# Fitting a minibinder to a bacterial nucleotidyltransferase domain

Our target is a bacterial polymerase beta nucleotidyltransferase domain-containing protein: MSGASWGLSDTVLARVRAILAQEPRVEKAILFGSRAKGTHRAGSDIDVALVGAGLDVDALARLHRRFEESSIPYQVDLCWLAAVDHAALREHIERVGQVLYERTNPAEPSGQESGPCAA

We start from this 67-residue minibinder: SMLIDFAKKMFEYTERGVKEKTPAYIYAVNRSKEFISRMENGEDTPAARAELKSLIVMMNEIVWESQ

Computed backbone of the complex, before any changes:
């Protein structure tokens, strides 16, 4: 769970994850860019692609505001993955993206309660 | 409002992230100004929110392409 390969202290990473967790519409957050590739510099941005079926512009605005008000000493750039049209950007995220945060949901609304992996 | 503040901050980040003010950048800036004007006049509609989503996409792509 350490962010050492991303060049982020445990404290910074915990703060980033805490803010993401405060937005219930974020289901998953994917680190991309230089930190995901291991080519970052000490002051590099934290590039984060957001995943969540319920995401809207209000959710992005709330997240942006929370990051702006935080003590995190890096710029956190939020990318709304489902809205990305740019093929090169989408392929980059798919190729190098590493899950930074994933919301655990104990119940998923589906028509079947018996999972094939219950055994 | 929070949406207006977000749009303005996104524009600031885009301006700092681009190396040149391309036609695509100028177009996105002009669309952002129109959006901000409508929101300041109280026009918070589903169409305005769809426009903000489109602006977020355009700004992200402009910055990515300039790097």
């Amino acid at each position: 769970m350490s962010g050492a390969s991303w060049g982020l202290s445990d404290t910074v990473l915990a703060r980033v994850r805490a803010i993401l967790a405060q937005e219930p519409r974020v289901e998953k957050a994917i680190l991309f860019g230089s930190r995901a590739k291991g080519t970052h510099r000490a002051g590099s941005d934290i590039d984060v692609a957001l995943v969540g079926a319920g995401l809207d512009v209000d959710a992005l605005a709330r997240l942006h505001r929370r990051f702006e008000e935080s003590s995190i000493p890096y710029q956190v750039d939020l990318c709304w993955l489902a809205a990305v049209d740019h093929a090169a950007l989408r392929e980059h995220i798919e190729r190098v993206g590493q899950v930074l945060y994933e919301r655990t949901n104990p119940a998923e609304p589906s028509g079947q309660e018996s999972g094939p992996c219950a055994a | 409002s929070m949406l207006i503040d977000f749009a303005k901050k996104m524009f600031e980040y885009t301006e700092r992230g681009v190396k040149e003010k391309t036609p695509a950048y100028i177009y996105a800036v002009n669309r952002s100004k129109e959006f901000i004007s409508r929101m300041e006049n109280g026009e918070d509609t589903p169409a305005a929110r769809a426009e903000l989503k489109s602006l977020i996409v355009m700004m992200n792509e402009i910055v990515w392409e300039s790097q």

Two binder helices meet the site. On helix 1, Met2, Leu3, Phe6 and Lys9 lie along the target's surface from Val57 to Glu68. Helix 3 runs from the target's Val57 and Asp58, past Trp80 and Ala83, to His86, Leu89 and His92. Both chains have a Val57, so keep an eye on which is which.

Every structure here, like every gain, loss or lack of change, is a computed estimate rather than a measurement. Each trial modifies the best design so far, which we call the parent.

## 1. Met2Ala and Trp64Tyr

We begin with Met2Ala and Trp64Tyr, a pair predicted to be harmful. In the parent, Met2 rests against the target's Ala61, Arg62 and Arg65, while Trp64 on helix 3 covers the target's Leu89 and His92. Both replacements are smaller, but the variant has no dependable binding pose, so we cannot say which contacts survive.

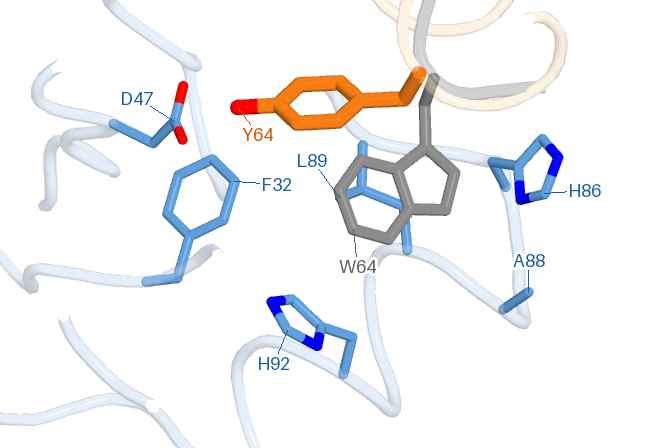
Trp64Tyr near target His86, Leu89 and His92, overlaid on the parent's pose, with the old side chain gray, the new one orange and target residues blue. Dashes in these pictures mark polar contacts in a single prediction; only those that persist from model to model count as bonds in the text.

## 2. Arg49Met and Asn60Asp

Arg49Met with Asn60Asp, both on helix 3, is also predicted to be harmful. Binder Arg49 touches target Val57 and forms a salt bridge with Asp58, which methionine cannot do. Binder Asn60 only grazes target Leu78, Cys79 and Trp80, and a charge may sit poorly beside such hydrophobic residues. The new pose is uncertain.

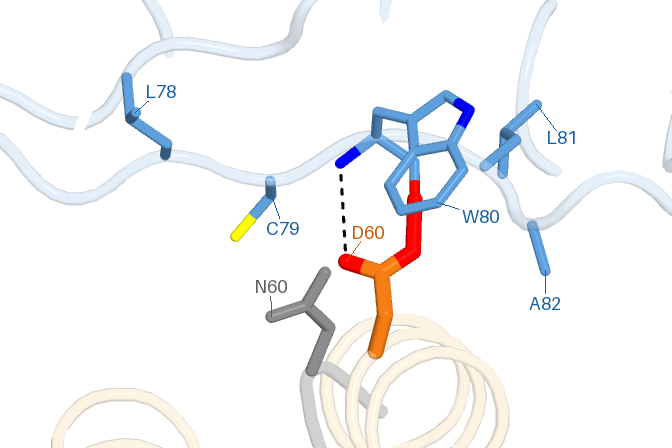
Asn60Asp beside target Leu78, Cys79 and Trp80.

## 3. Tyr13Asp and Val57Ile

Next come Tyr13Asp and Val57Ile, predicted to be very harmful. On helix 1, Tyr13 just brushes target Gln75, while the binder's Val57 sits against target Ala83. The variant cannot be placed reliably. Perhaps the aspartate is repelled by nearby target Asp77, or perhaps isoleucine is too bulky.

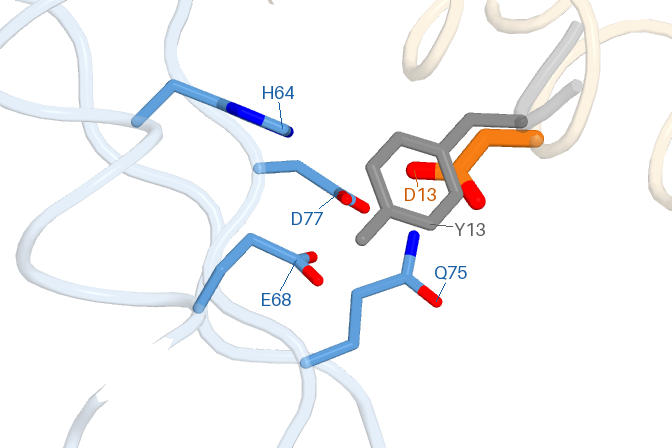
Tyr13Asp on the parent's pose, near target Gln75 and Asp77.

## 4. Tyr13Leu, Trp64Ala and Glu65Gly

Together, Tyr13Leu, Trp64Ala and Glu65Gly are predicted to be helpful. Binder Leu13 now rests against target Asp77. Ala64 keeps the contact with target Leu89 and trades His92 for His86, while Gly65 gives up a marginal contact with that same His86.

Elsewhere, binder Lys9 switches its salt bridge from target Glu68 to Asp77, and binder Val57 reaches target Asp85, although binder Glu61 leaves target His86. Smaller side chains may let the helices settle more comfortably, but we cannot credit any one substitution. All three go forward in the new parent.

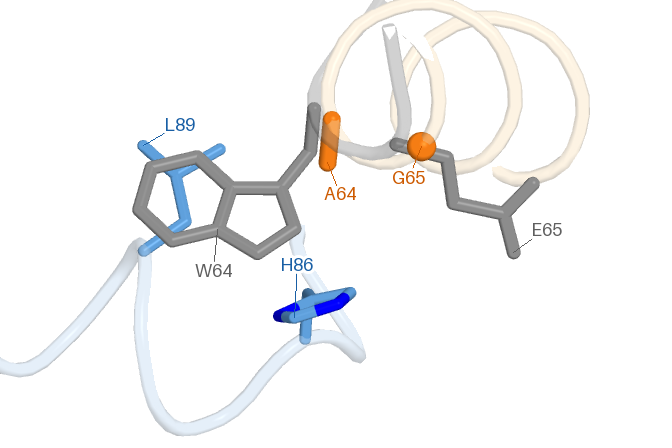
Trp64Ala and Glu65Gly near target His86 and Leu89, with the old binder laid onto the new pose.

## 5. Leu3Lys, Leu13Asp and Lys53Glu

The prediction for Leu3Lys, Leu13Asp and Lys53Glu is strongly harmful. In the parent, these residues touch the target's Val57, Asp77 and Trp80, respectively. No trustworthy pose emerges, but the chemistry suggests trouble: one charge replaces a hydrophobic contact, and another sets acid against acid.

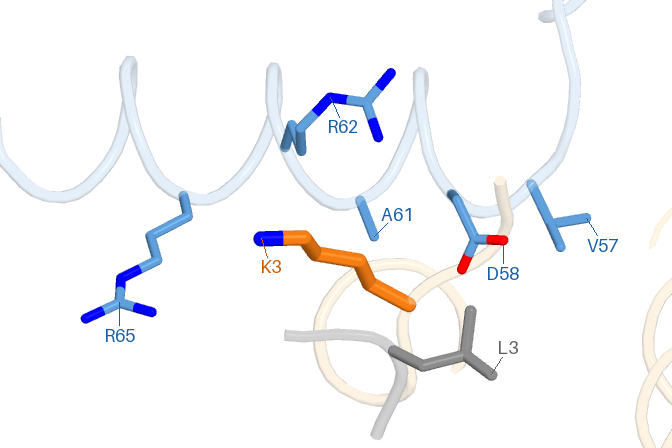
Leu3Lys on the parent's pose, near target Val57, Asp58 and Ala61.

## 6. Arg49Asn and Val57Leu

On helix 3, Arg49Asn and Val57Leu are predicted to do considerable harm. Asparagine cannot keep the salt bridge from binder Arg49 to target Asp58. The binder's Val57 fits against target Ala83 and Asp85, where a longer leucine may be crowded. With the pose unresolved, either could be responsible.

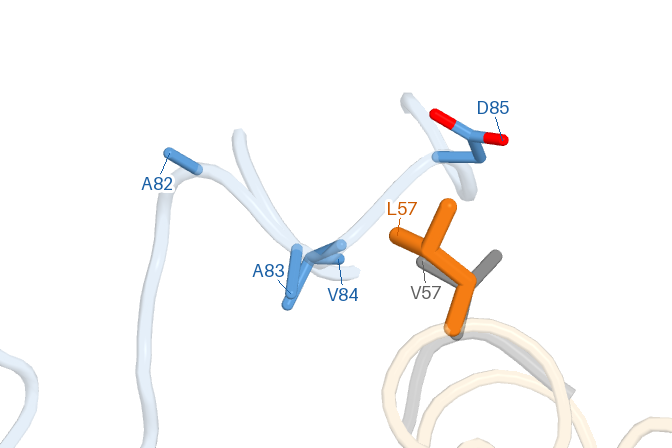
Val57Leu on the parent's pose, beside target Ala83, Val84 and Asp85.

## 7. Arg16Asn, Asn60Phe and Ala64His

Now take Arg16Asn, Asn60Phe and Ala64His, which are predicted to be very harmful. The parent's Arg16 pairs with target Asp45 and Asp77, and its Asn60 hydrogen-bonds to the backbone of target Ala83. The replacements lack the charge and the hydrogen-bonding group for those jobs, while histidine adds bulk beside target His86 and Leu89. We get no reliable pose to separate these effects.

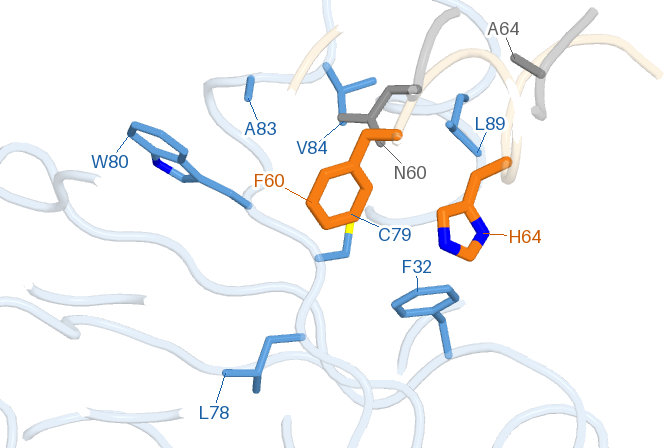
Asn60Phe and Ala64His on the parent's pose, near target Trp80, Ala83, Val84 and Leu89.

## 8. Phe6Met and Arg16Thr

Combining Phe6Met with Arg16Thr is predicted to be severely harmful. Binder Phe6 lays its ring against target Leu60, Ala61 and His64, a surface that flexible methionine may fill less well. Threonine cannot maintain either salt bridge of binder Arg16. How this variant would sit is unclear.

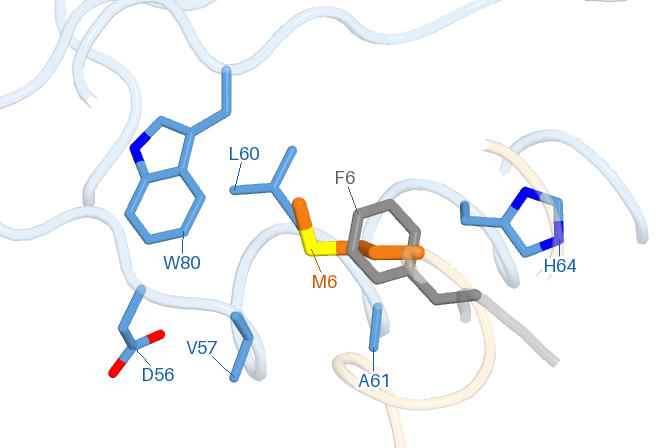
Phe6Met on the parent's pose, facing target Leu60, Ala61 and His64.

## 9. Glu61Tyr and Ala64Ser

For Glu61Tyr and Ala64Ser, the predicted effect is very harmful. Binder Glu61 lies near the like charge of target Asp85, so you might expect some relief from removing it. Serine adds only a hydroxyl beside target His86 and Leu89. The old contacts do not explain so large a loss, and the new ones cannot be established.

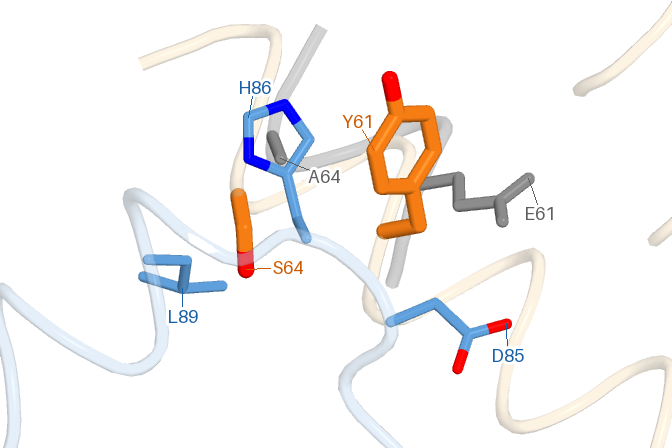
Glu61Tyr and Ala64Ser on the parent's pose, near target Asp85, His86 and Leu89.

## 10. Asn60Val and Ala64Tyr

Asn60Val and Ala64Tyr are predicted to be highly harmful. Valine's side chain cannot make the hydrogen bond from binder Asn60 to the backbone of target Ala83. Tyrosine brings a large ring back beside target His86 and Leu89. Both are plausible costs, though no convincing pose is available to check.

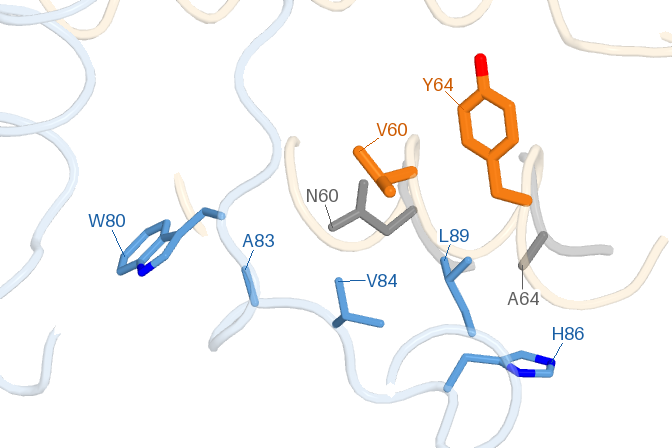
Asn60Val and Ala64Tyr on the parent's pose, near target Ala83, Val84, His86 and Leu89.

## 11. Asp5Ser and Lys9Thr

Back on helix 1, Asp5Ser with Lys9Thr is predicted to be very harmful. Binder Asp5 hardly reaches target His64. Lys9, however, leans on that histidine, hydrogen-bonds to target Gln75 and pairs with Asp77. A short, neutral threonine seems the likelier problem, but the substitutions come together and the pose is in doubt.

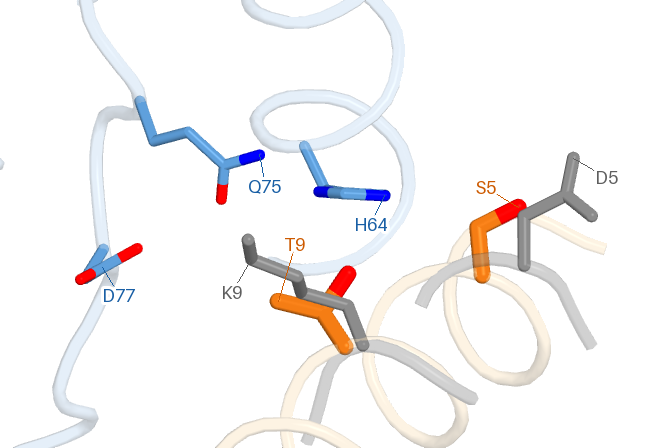
Asp5Ser and Lys9Thr on the parent's pose, near target His64, Gln75 and Asp77.

## 12. Met2Glu and Leu13Tyr

With Met2Glu and Leu13Tyr, the prediction is strongly harmful. Glutamate might seem suited to target Arg62 and Arg65, but binder Met2 offers them and Ala61 a nonpolar surface that a carboxylate may not replace. Tyrosine may also disturb the fit of binder Leu13 against target Asp77. The variant's placement remains uncertain.

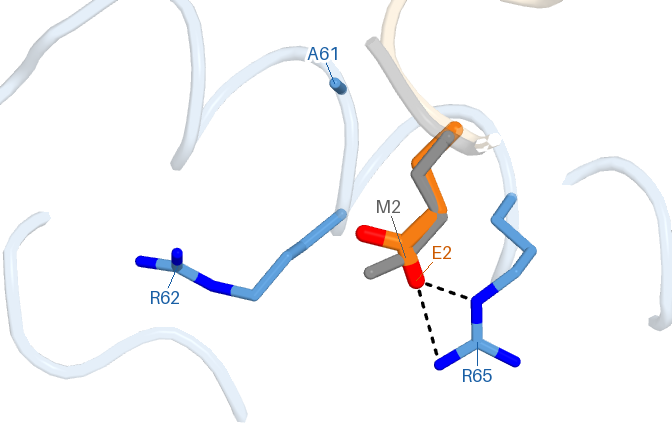
Met2Glu beside target Ala61, Arg62 and Arg65.

## 13. Met2Leu, Val57Tyr and Glu61Asn

The trio Met2Leu, Val57Tyr and Glu61Asn is predicted to be very harmful. Leucine stays hydrophobic beside target Ala61, and asparagine removes a like charge near target Asp85. Suspicion therefore falls on tyrosine, which may not fit against target Ala83 and Asp85. Without a credible pose, it stays a suspicion.

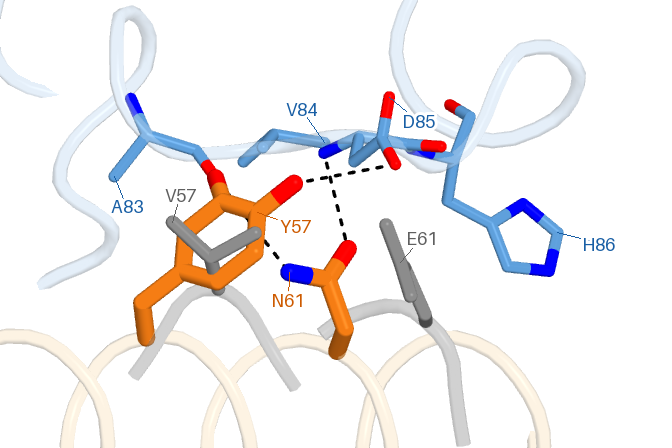
Val57Tyr and Glu61Asn along target Ala83, Val84, Asp85 and His86.

## 14. Met2Ala and Lys9Asn

Met2Ala paired with Lys9Asn is predicted to be harmful, and here we can follow the contacts. Binder Ala2 keeps target Ala61 but loses Arg62 and Arg65. Binder Asn9 still touches target His64 and hydrogen-bonds to Gln75, but the salt bridge to Asp77 is gone.

Binder Asp5 and Lys53 pick up salt bridges to target Arg65 and Asp58, while binder Leu3 and Arg49 come away from target Val57. The gains apparently do not repay the lost reach and charge.

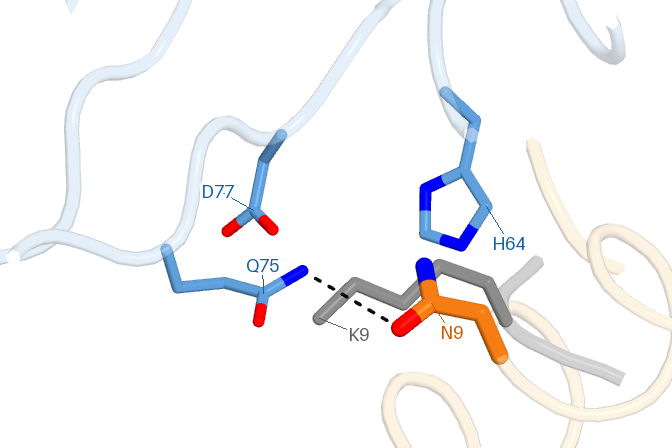
Lys9Asn beside target His64, Gln75 and Asp77.

## 15. Leu3Ser, Lys9Met and Arg16Leu

Leu3Ser, Lys9Met and Arg16Leu are predicted to do severe harm. Serine offers target Val57 less hydrophobic surface than leucine does. The other two substitutions remove the positive charges that meet target Asp45 and Asp77. No firm pose results, but leaving those acids without partners is a likely cost.

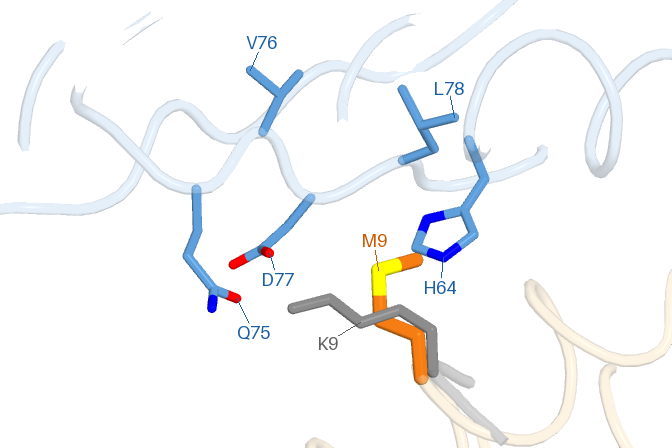
Lys9Met on the parent's pose, near target His64, Gln75 and Asp77.

## 16. Leu13Phe and Leu52His

We turn to Leu13Phe and Leu52His, predicted to be very harmful. The binder's Leu13 meets target Asp77, and its Leu52 meets target Val57. A rigid ring may fit the first spot poorly, and polar histidine may be a weak match for the second. The variant's own contacts are unresolved.

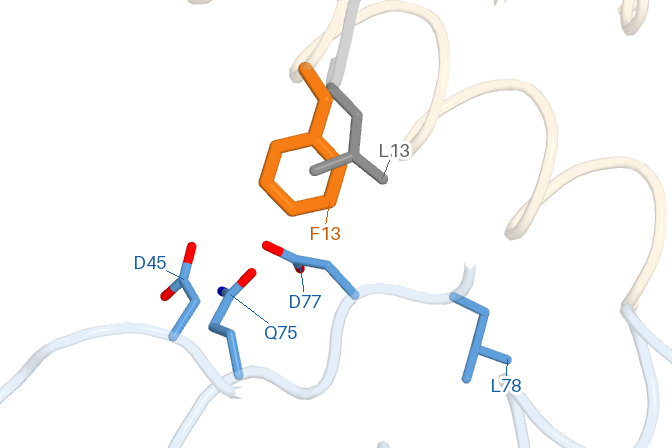
Leu13Phe on the parent's pose, near target Asp45, Gln75 and Asp77.

## 17. Leu3Val, Asp5Ile and Leu13Tyr

The combination of Leu3Val, Asp5Ile and Leu13Tyr is predicted to be highly harmful. Valine shortens the reach toward target Val57, and isoleucine puts a hydrophobic group at the fringe near target His64. The pose is unreliable. Once more a ring at binder position 13, beside target Asp77, accompanies a loss, though it is never tested alone.

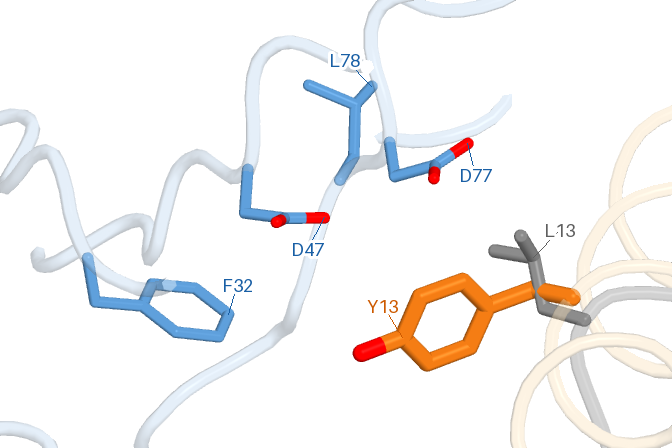
Leu13Tyr near target Phe32, Asp47, Asp77 and Leu78.

## 18. Phe11Ile and Gly17Arg

On helix 1, Phe11Ile and Gly17Arg are predicted to be very helpful. Neither position has a steady target contact in the parent, and Ile11 still has none. Arg17, however, forms salt bridges with target Asp45, Asp47 and Asp77. Arginine suits such a cluster, since its long chain ends in a broad, positive group that can engage several carboxylates.

The pose also shifts. Binder Arg16 gives up target Asp77 but keeps Asp45, and binder Lys9 now packs against target Asp77. Binder Leu3 and Arg49 leave target Val57, while binder Lys53 moves onto it and pairs with target Asp58. The new arginine is the most visible explanation, though Ile11 could contribute through the binder's own fold. Both substitutions enter the parent.

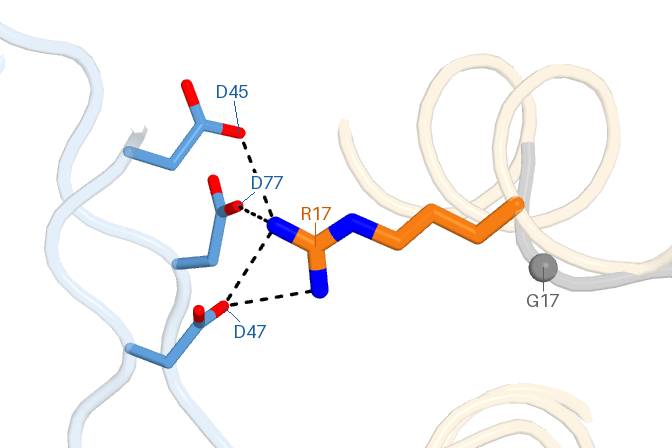
Gly17Arg with target Asp45, Asp47 and Asp77.

## 19. Asp5His and Met10Leu

Asp5His with Met10Leu is predicted to be very harmful. In this parent, Asp5 forms a salt bridge with target Arg65, whereas histidine touches and hydrogen-bonds to target Glu68 instead. Binder Leu10 loses methionine's faint contact with target Leu78.

Their neighbours loosen too: binder Met2 leaves target Arg65, and binder Lys9 loses its hydrogen bond to target Gln75 and its packing against Asp77. Binder Arg49 regains target Val57 and Asp58, but that seemingly cannot offset the losses along helix 1.

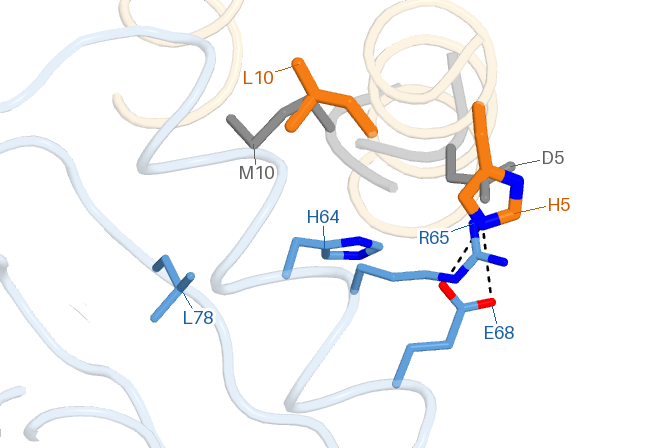
Asp5His and Met10Leu near target His64, Arg65, Glu68 and Leu78.

## What this target asks of a binder

The best design overall comes from trial 18 and is predicted to be far better than the start. It carries Phe11Ile, Tyr13Leu, Gly17Arg, Trp64Ala and Glu65Gly.

Here is its sequence: SMLIDFAKKMIELTERRVKEKTPAYIYAVNRSKEFISRMENGEDTPAARAELKSLIVMMNEIVAGSQ

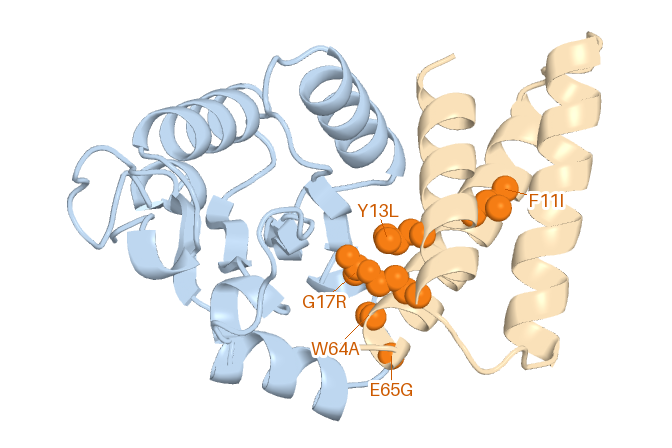
The final complex, with the target pale blue, the binder pale orange and side chains that differ from the start as orange spheres.

The predictions favor long, positive side chains facing the target's Asp45, Asp47 and Asp77. The binder supplies Lys9, Arg16 and Arg17, with Leu13 packed among them. Earlier on helix 1, they favor hydrophobic Met2 and aromatic Phe6 against the target helix around Ala61, and an acid at position 5 to meet target Arg65.

On helix 3, positive Lys53 pairs with target Asp58 and joins hydrophobic binder Ile56 against target Val57. The binder's compact Val57 and polar Asn60 meet target Trp80, with Asn60 hydrogen-bonding to its backbone. Binder Glu61 bonds to the backbone of target Asp85, and the terminal Gln67 touches target Phe32. The favored design has alanine and glycine at positions 64 and 65.

The predictions argue against removing the charge at binder positions 9 and 16, putting an acid or a ring at 13, enlarging 57 or 64, or replacing the amide at 60. Because every trial combines substitutions, these preferences are inferences from combinations, and any tighter binding remains a prediction.